# Substitutions in a minibinder against a Fis family protein

The binder covers a largely nonpolar helix face and a neighboring proline-containing loop, with glutamates along one edge. This surface belongs to a putative Fis family transcriptional regulator from Mariprofundus ferrooxydans.

Target sequence: MPDETRRQRVLVVDDDPVQLEYYMAVLESDYDVMTAHSINDAIEMLRRGTPVDALASDMYLGRGRSGIDLLAWVGEHQPDLITRFVIISGNPVVDTGAYSVRVIMKPVDPGELLQSVSMLLEQGPEQTITAG

Starting 67-residue binder: MSEKEREVEELIEELERLLKENPDDPEIRLILEFFIKKSREAKAKGTVSPLWLKRMRRIIEKIKELI

In silico complex, binder last:
Amino acid sequence: MPDETRRQRVLVVDDDPVQLEYYMAVLESDYDVMTAHSINDAIEMLRRGTPVDALASDMYLGRGRSGIDLLAWVGEHQPDLITRFVIISGNPVVDTGAYSVRVIMKPVDPGELLQSVSMLLEQGPEQTITAG
Amino acid sequence: MSEKEREVEELIEELERLLKENPDDPEIRLILEFFIKKSREAKAKGTVSPLWLKRMRRIIEKIKELI
């Protein structure tokens, strides 16, 4: 059964407080939003067993850390979340490594953010990339 | 105009000033446009909460720090 009868929980990770406030304000009408200001805070929330239905992470998390680093940690420690993970990037070409994850391009339109999170929560359908 | 409505209008005007003064950053512009729109909608409906006012103040403060 999908969890549509309770508010689904989205963890948003970004070291920029302006971006976090924006993402929270966009998503909170539909979701229970949690925020983390660093990769370490995000990992600590996940290690504690905080229930998270989807993750949205900025590509750059400061101090040489990235959303790809977080993605790698999730793949190693909580792989069931990989299909519920999106990267937010200012670069349209992103190498996500061993995992196929959705990338949202900056500047992030409110509708696009909501749509992308909604698609993740609909059982994380495999992202199909066609030649062309 | 009530004191709350006056504060909301002043904060919207500040967001609009920041938007005018920062034309070159599309991410900041999108964020400012979003908050202006949402704040105006809430004001028109009379649904501006104390928490939303605090958010408006925080966004203004943080954007000013980036400038």

Every structure and outcome here reflects a computed view of the interface rather than a laboratory measurement.

Initially, binder helix 2 lays L30, I31, F34 and F35 around target Y22. Helix 3 covers target V18 with I59, K62 and I63, while its R55 pairs with target E21 and E28. Substitutions always refer to the binder.

## L30E+I31R

Set against the starting design, L30E+I31R is predicted to be a much weaker binder. The original side chains cover target V18, Y22, P107 and V108. The variant has no reliable placement, plausibly because burying charges on this nonpolar patch is costly.

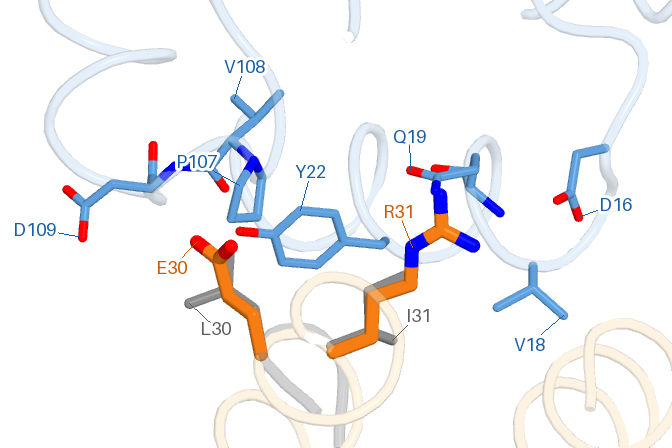
L30E+I31R is overlaid on the earlier pose, with old side chains gray, new ones orange and target residues, including V18 and Y22, blue. Only one of the repeated predictions is pictured each time, with dashes for its possible hydrogen bonds; a bond that most other predictions lack is treated as absent in the text.

## F34W+I59N

Should F34W+I59N be adopted, the target is expected to be held far more weakly. Binder F34 sits among target Y22, A25, V26 and P110, and binder I59 against target V18 and E21. No convincing complex emerges: tryptophan may be too bulky, or asparagine too polar.

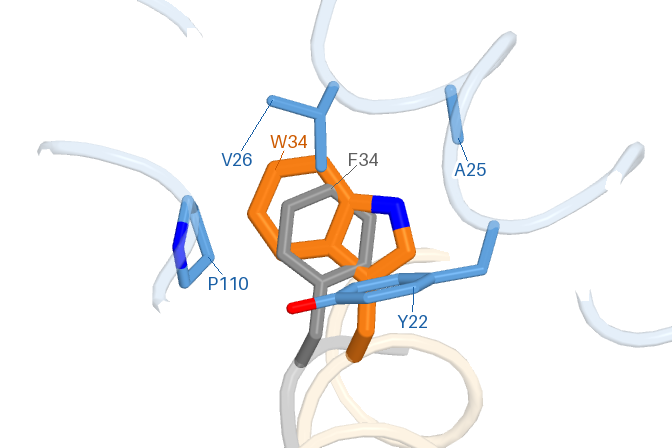
F34W is shown with target Y22, A25, V26 and P110.

## E27R+R55F

In the model, E27R+R55F makes the binder much less sticky. Binder E27 originally hydrogen-bonds to target Q19 beside target K106, which could repel an arginine. Phenylalanine also cannot form binder R55's salt bridges. The new binding position is uncertain.

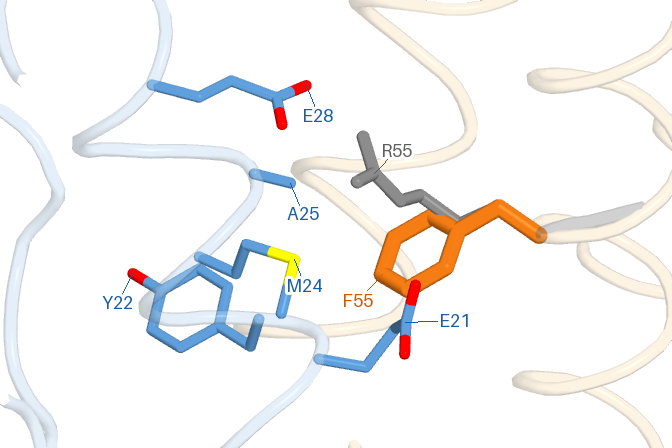
R55F is overlaid on the earlier pose near target E21 and E28.

## F34V+I59K

F34V+I59K is predicted to bind far more weakly than the start, and cannot be placed reliably. Valine probably underfills the space between target Y22 and P110, while lysine brings charge beside nonpolar target V18.

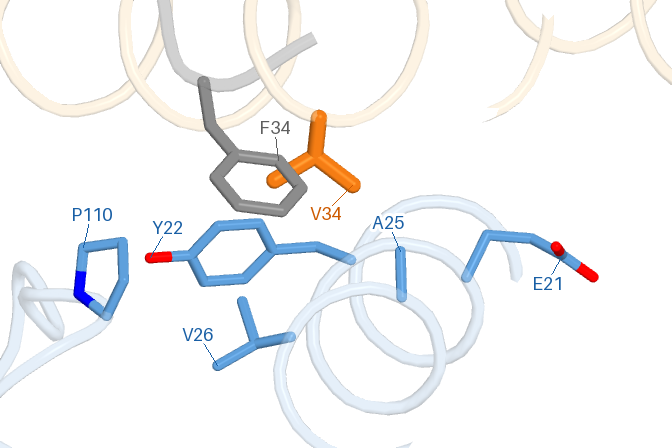
F34V is shown with target Y22, V26 and P110.

## E27R+R55F+L66A

With E27R+R55F+L66A, expect a much looser hold. Binder L66, on helix 3, only grazes target V18. Shortening it does not rescue the other substitutions, and the docking remains unresolved.

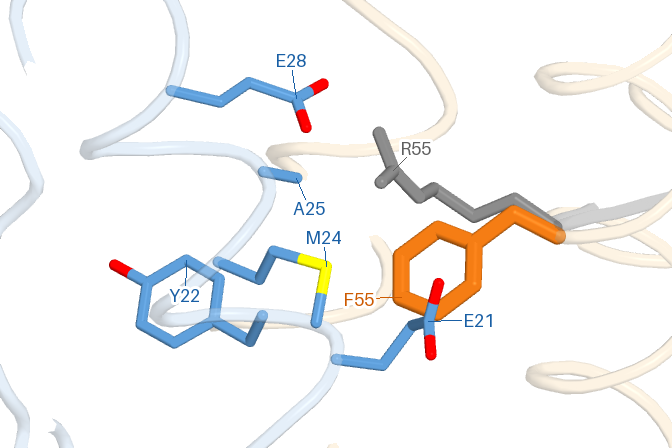
R55F is superimposed on the earlier pose beside target E21, A25 and E28.

## F35Y+R55V

F35Y+R55V sharply lowers the modelled stickiness. The binder docks differently: Y35 keeps target Y22 but trades target E21 and A25 for a hydrogen bond to target Q19. Binder V55 rests on target Y22, A25 and V26. Losing arginine's salt bridges may permit the shift.

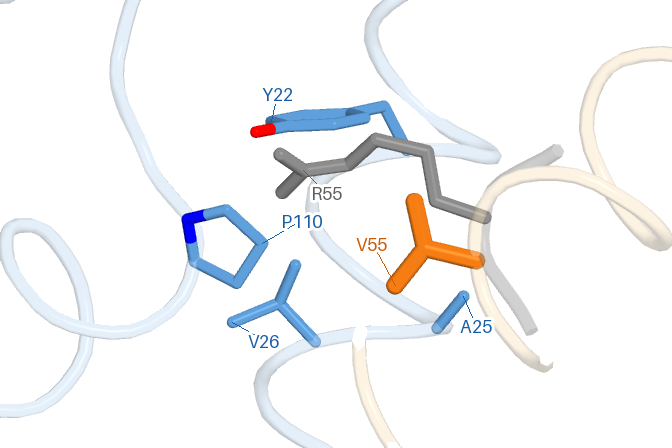
R55V appears near target Y22, A25 and V26, with the old binder overlaid on the new pose.

## P26A+R55N+L66I

Compared with the start, P26A+R55N+L66I is a far weaker predicted binder. Binder position 26 still just brushes target P107, and binder I66 gains packing against target V18. However, binder N55 makes no lasting contact, and binder I59 leaves target V18. The added packing seems insufficient to offset these losses.

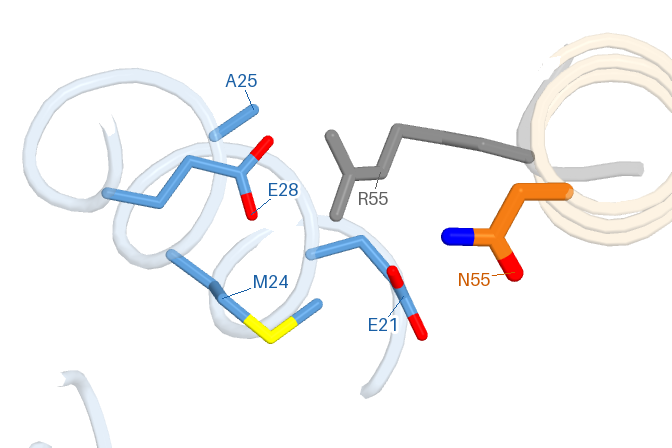
R55N is shown with target E21, A25 and E28.

## L30K+I31Y+F35L

Adopting L30K+I31Y+F35L is expected to loosen the hold greatly. The replaced residues all touch target Y22, so its surroundings change in charge and shape at once. Without a dependable pose, the cause stays open.

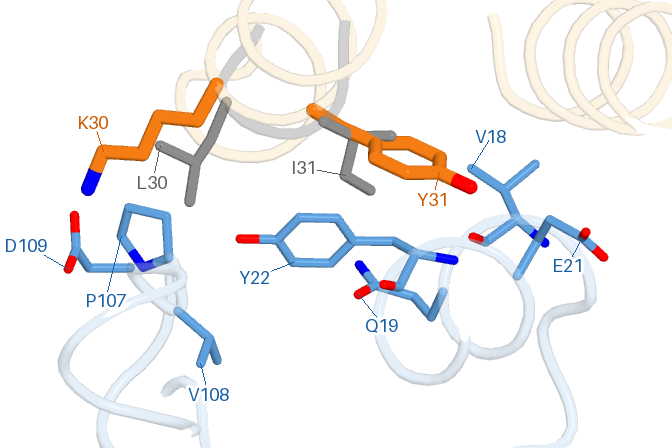
L30K and I31Y are overlaid on the earlier pose near target V18, Y22 and P107.

## I31D+F34Y+K62Q

As computed, I31D+F34Y+K62Q leaves the binder far less sticky. No trustworthy pose results. Aspartate facing target V18 and Y22 is a likely liability, though the added hydroxyl, or replacing the lysine lying against target P17 and V18, could contribute.

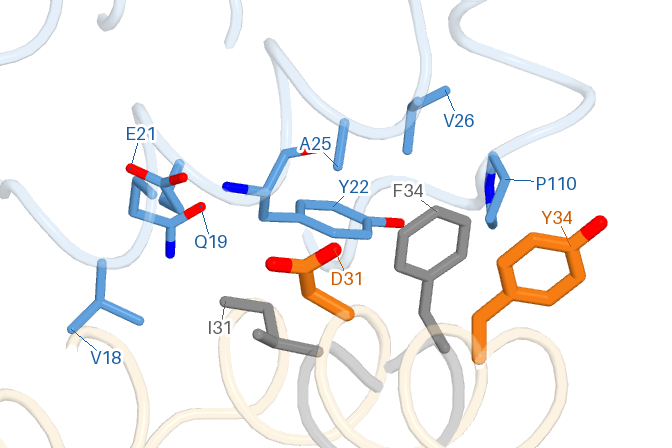
I31D and F34Y are overlaid on the earlier pose beside target V18, Y22 and V26.

## L30I+R55A+I59Y

L30I+R55A+I59Y is predicted to be much weaker than the start, with no settled binding position. Alanine cannot pair with target E21 or E28, and tyrosine may bury an unsatisfied hydroxyl near target V18.

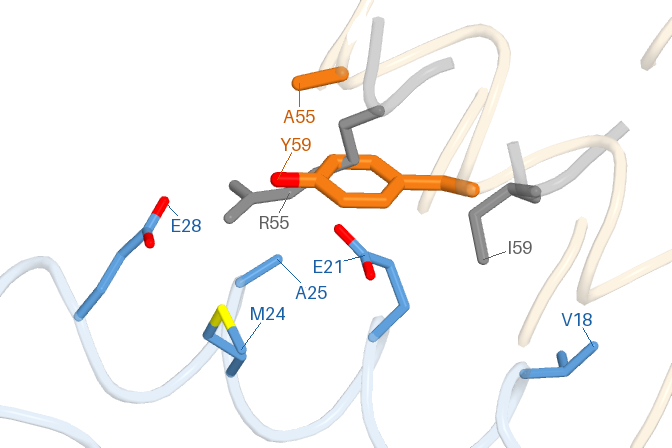
R55A and I59Y are overlaid on the earlier pose near target V18, E21 and E28.

## L30I+R55Q

Should L30I+R55Q be adopted, the predicted hold weakens. Binder I30 meets target D109 and P110 instead of Y22, P107 and V108, while binder Q55 has no stable partner. Binder K62 now pairs with target E21, perhaps partly replacing the lost arginine. The start remains the best design so far.

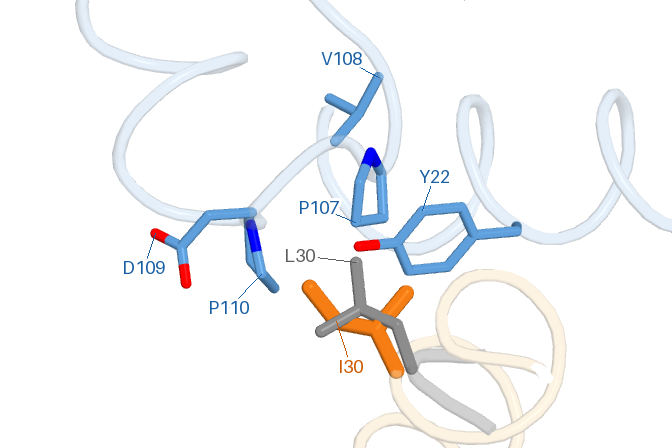
L30I is shown with target Y22 and P107 through P110.

## E27D+I59F

In the model, E27D+I59F makes the binder stickier. Binder D27 stays against target K106 and P107 but loses the hydrogen bond to target Q19. Binder F59 covers target V18 and E21 as isoleucine did, and binder L66 settles onto target V18. Binder W52 and R55 lose some packing, though the arginine's salt bridges persist.

The aromatic ring may fill this space better, but neither substitution is tested alone. Both carry forward.

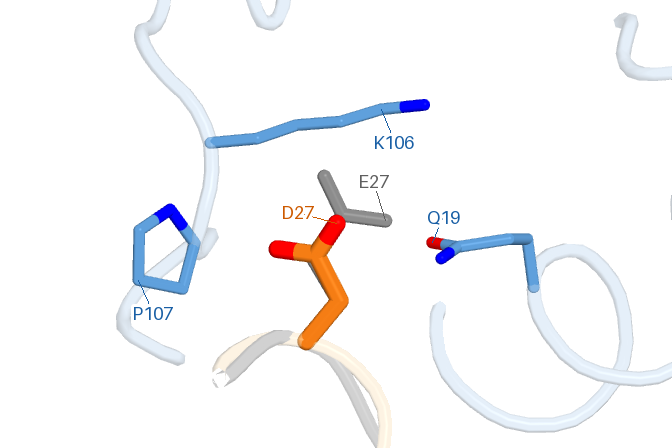
E27D is shown with target Q19, K106 and P107.

## L30T+K62W+I63V

Set against the E27D+I59F design, L30T+K62W+I63V is a stronger predicted binder. Binder T30 keeps target P107 while giving up target Y22 and V108. Binder W62 and V63 retain target P17 and V18 respectively, and binder D27 leaves target P107.

These contacts do not explain the gain, although tryptophan often packs well against proline. All three substitutions join the best design so far.

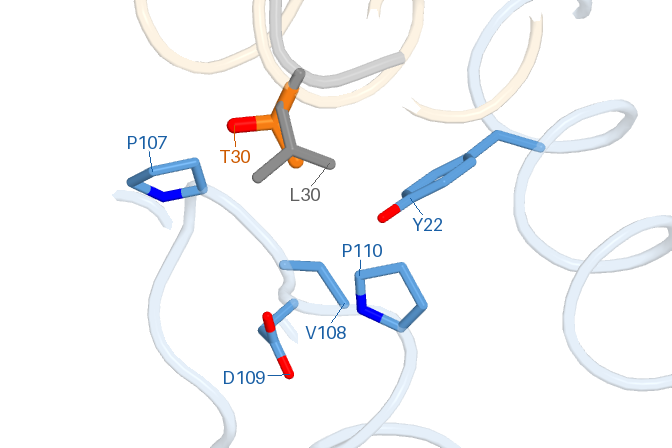
L30T is shown with target Y22, P107 and V108.

## F35Y+K38R+F59L

Adding F35Y+K38R+F59L to that design is expected to weaken its hold greatly. Binder Y35 merely skims target E21, Y22 and A25, and binder L59 hardly reaches target V18. Binder R38, on helix 2, extends a glancing contact with target A25 to V26 and S29. Losing the close fit of the phenylalanines is a plausible cause.

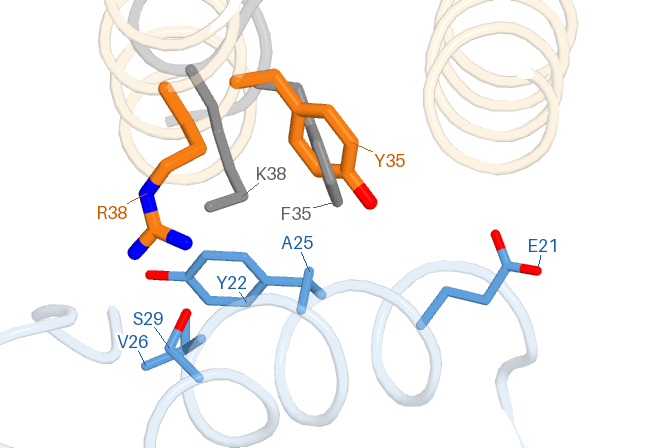
F35Y and K38R are shown with target E21, Y22, A25 and S29.

## I31A+K54Y

I31A+K54Y lowers predicted stickiness relative to the best design so far. Binder A31 keeps target Y22 but loses target V18, and binder F35 slips off target E21 and Y22. Binder position 54 makes no lasting contact either way, making the shortened isoleucine the likelier cause.

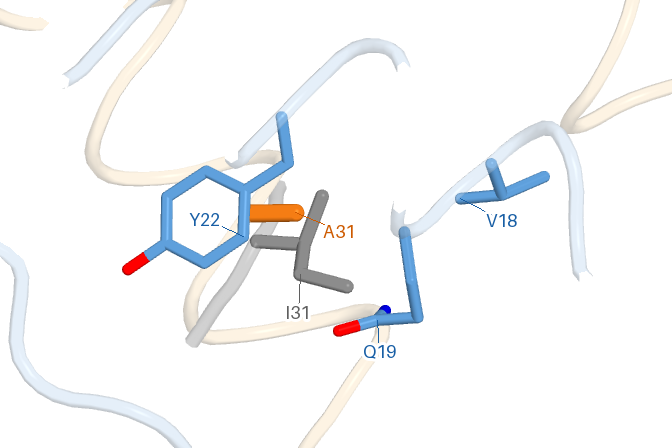
I31A is shown with target V18, Q19 and Y22.

## E13D+R29Q+I31A

Against the best design so far, E13D+R29Q+I31A is predicted to bind far more weakly. Binder A31 again loses target V18. Binder positions 13 (helix 1) and 29 (helix 2) have no stable target partner before or after, so contacts leave the larger drop unexplained.

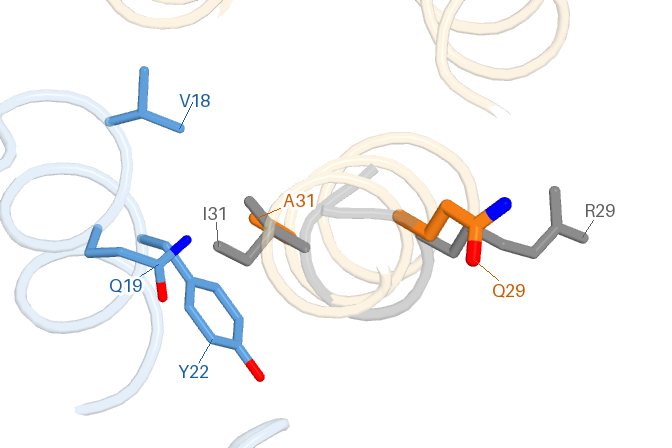
I31A and R29Q are shown with target V18, Q19 and Y22.

## What this target wants from a binder

The best design overall carries E27D+L30T+I59F+K62W+I63V. It has a confidently modelled interface and is predicted to bind much better than the start.

Final sequence: MSEKEREVEELIEELERLLKENPDDPDIRTILEFFIKKSREAKAKGTVSPLWLKRMRRFIEWVKELI

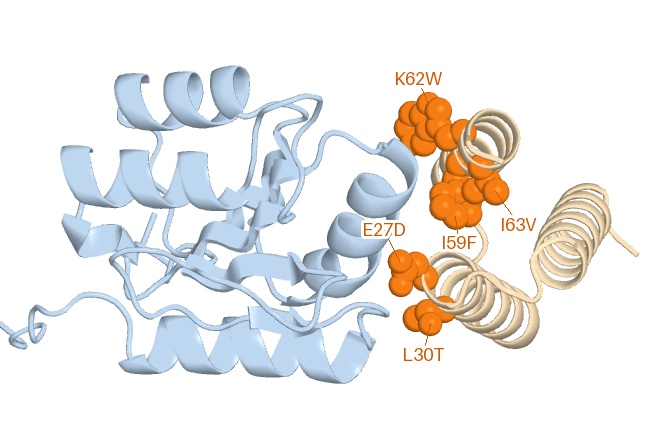
The final complex shows the target in pale blue and the binder in pale orange, with substituted side chains as orange spheres.

The predictions favor a nonpolar center on helix 2: binder I31 spanning target V18 and Y22, and binder F34 and F35 covering target Y22 and A25. On helix 3, they favor R55 paired with target E21 and E28, F59, V63 and L66 around target V18, and W62 against target P17. The smaller binder residues D27 and T30 suffice beside target K106 and P107.

They disfavor charge at binder positions 30, 31 and 59, shortening binder I31, and replacing binder F34, F35 or R55. Every variant combines substitutions, so these preferences for individual positions remain inferences.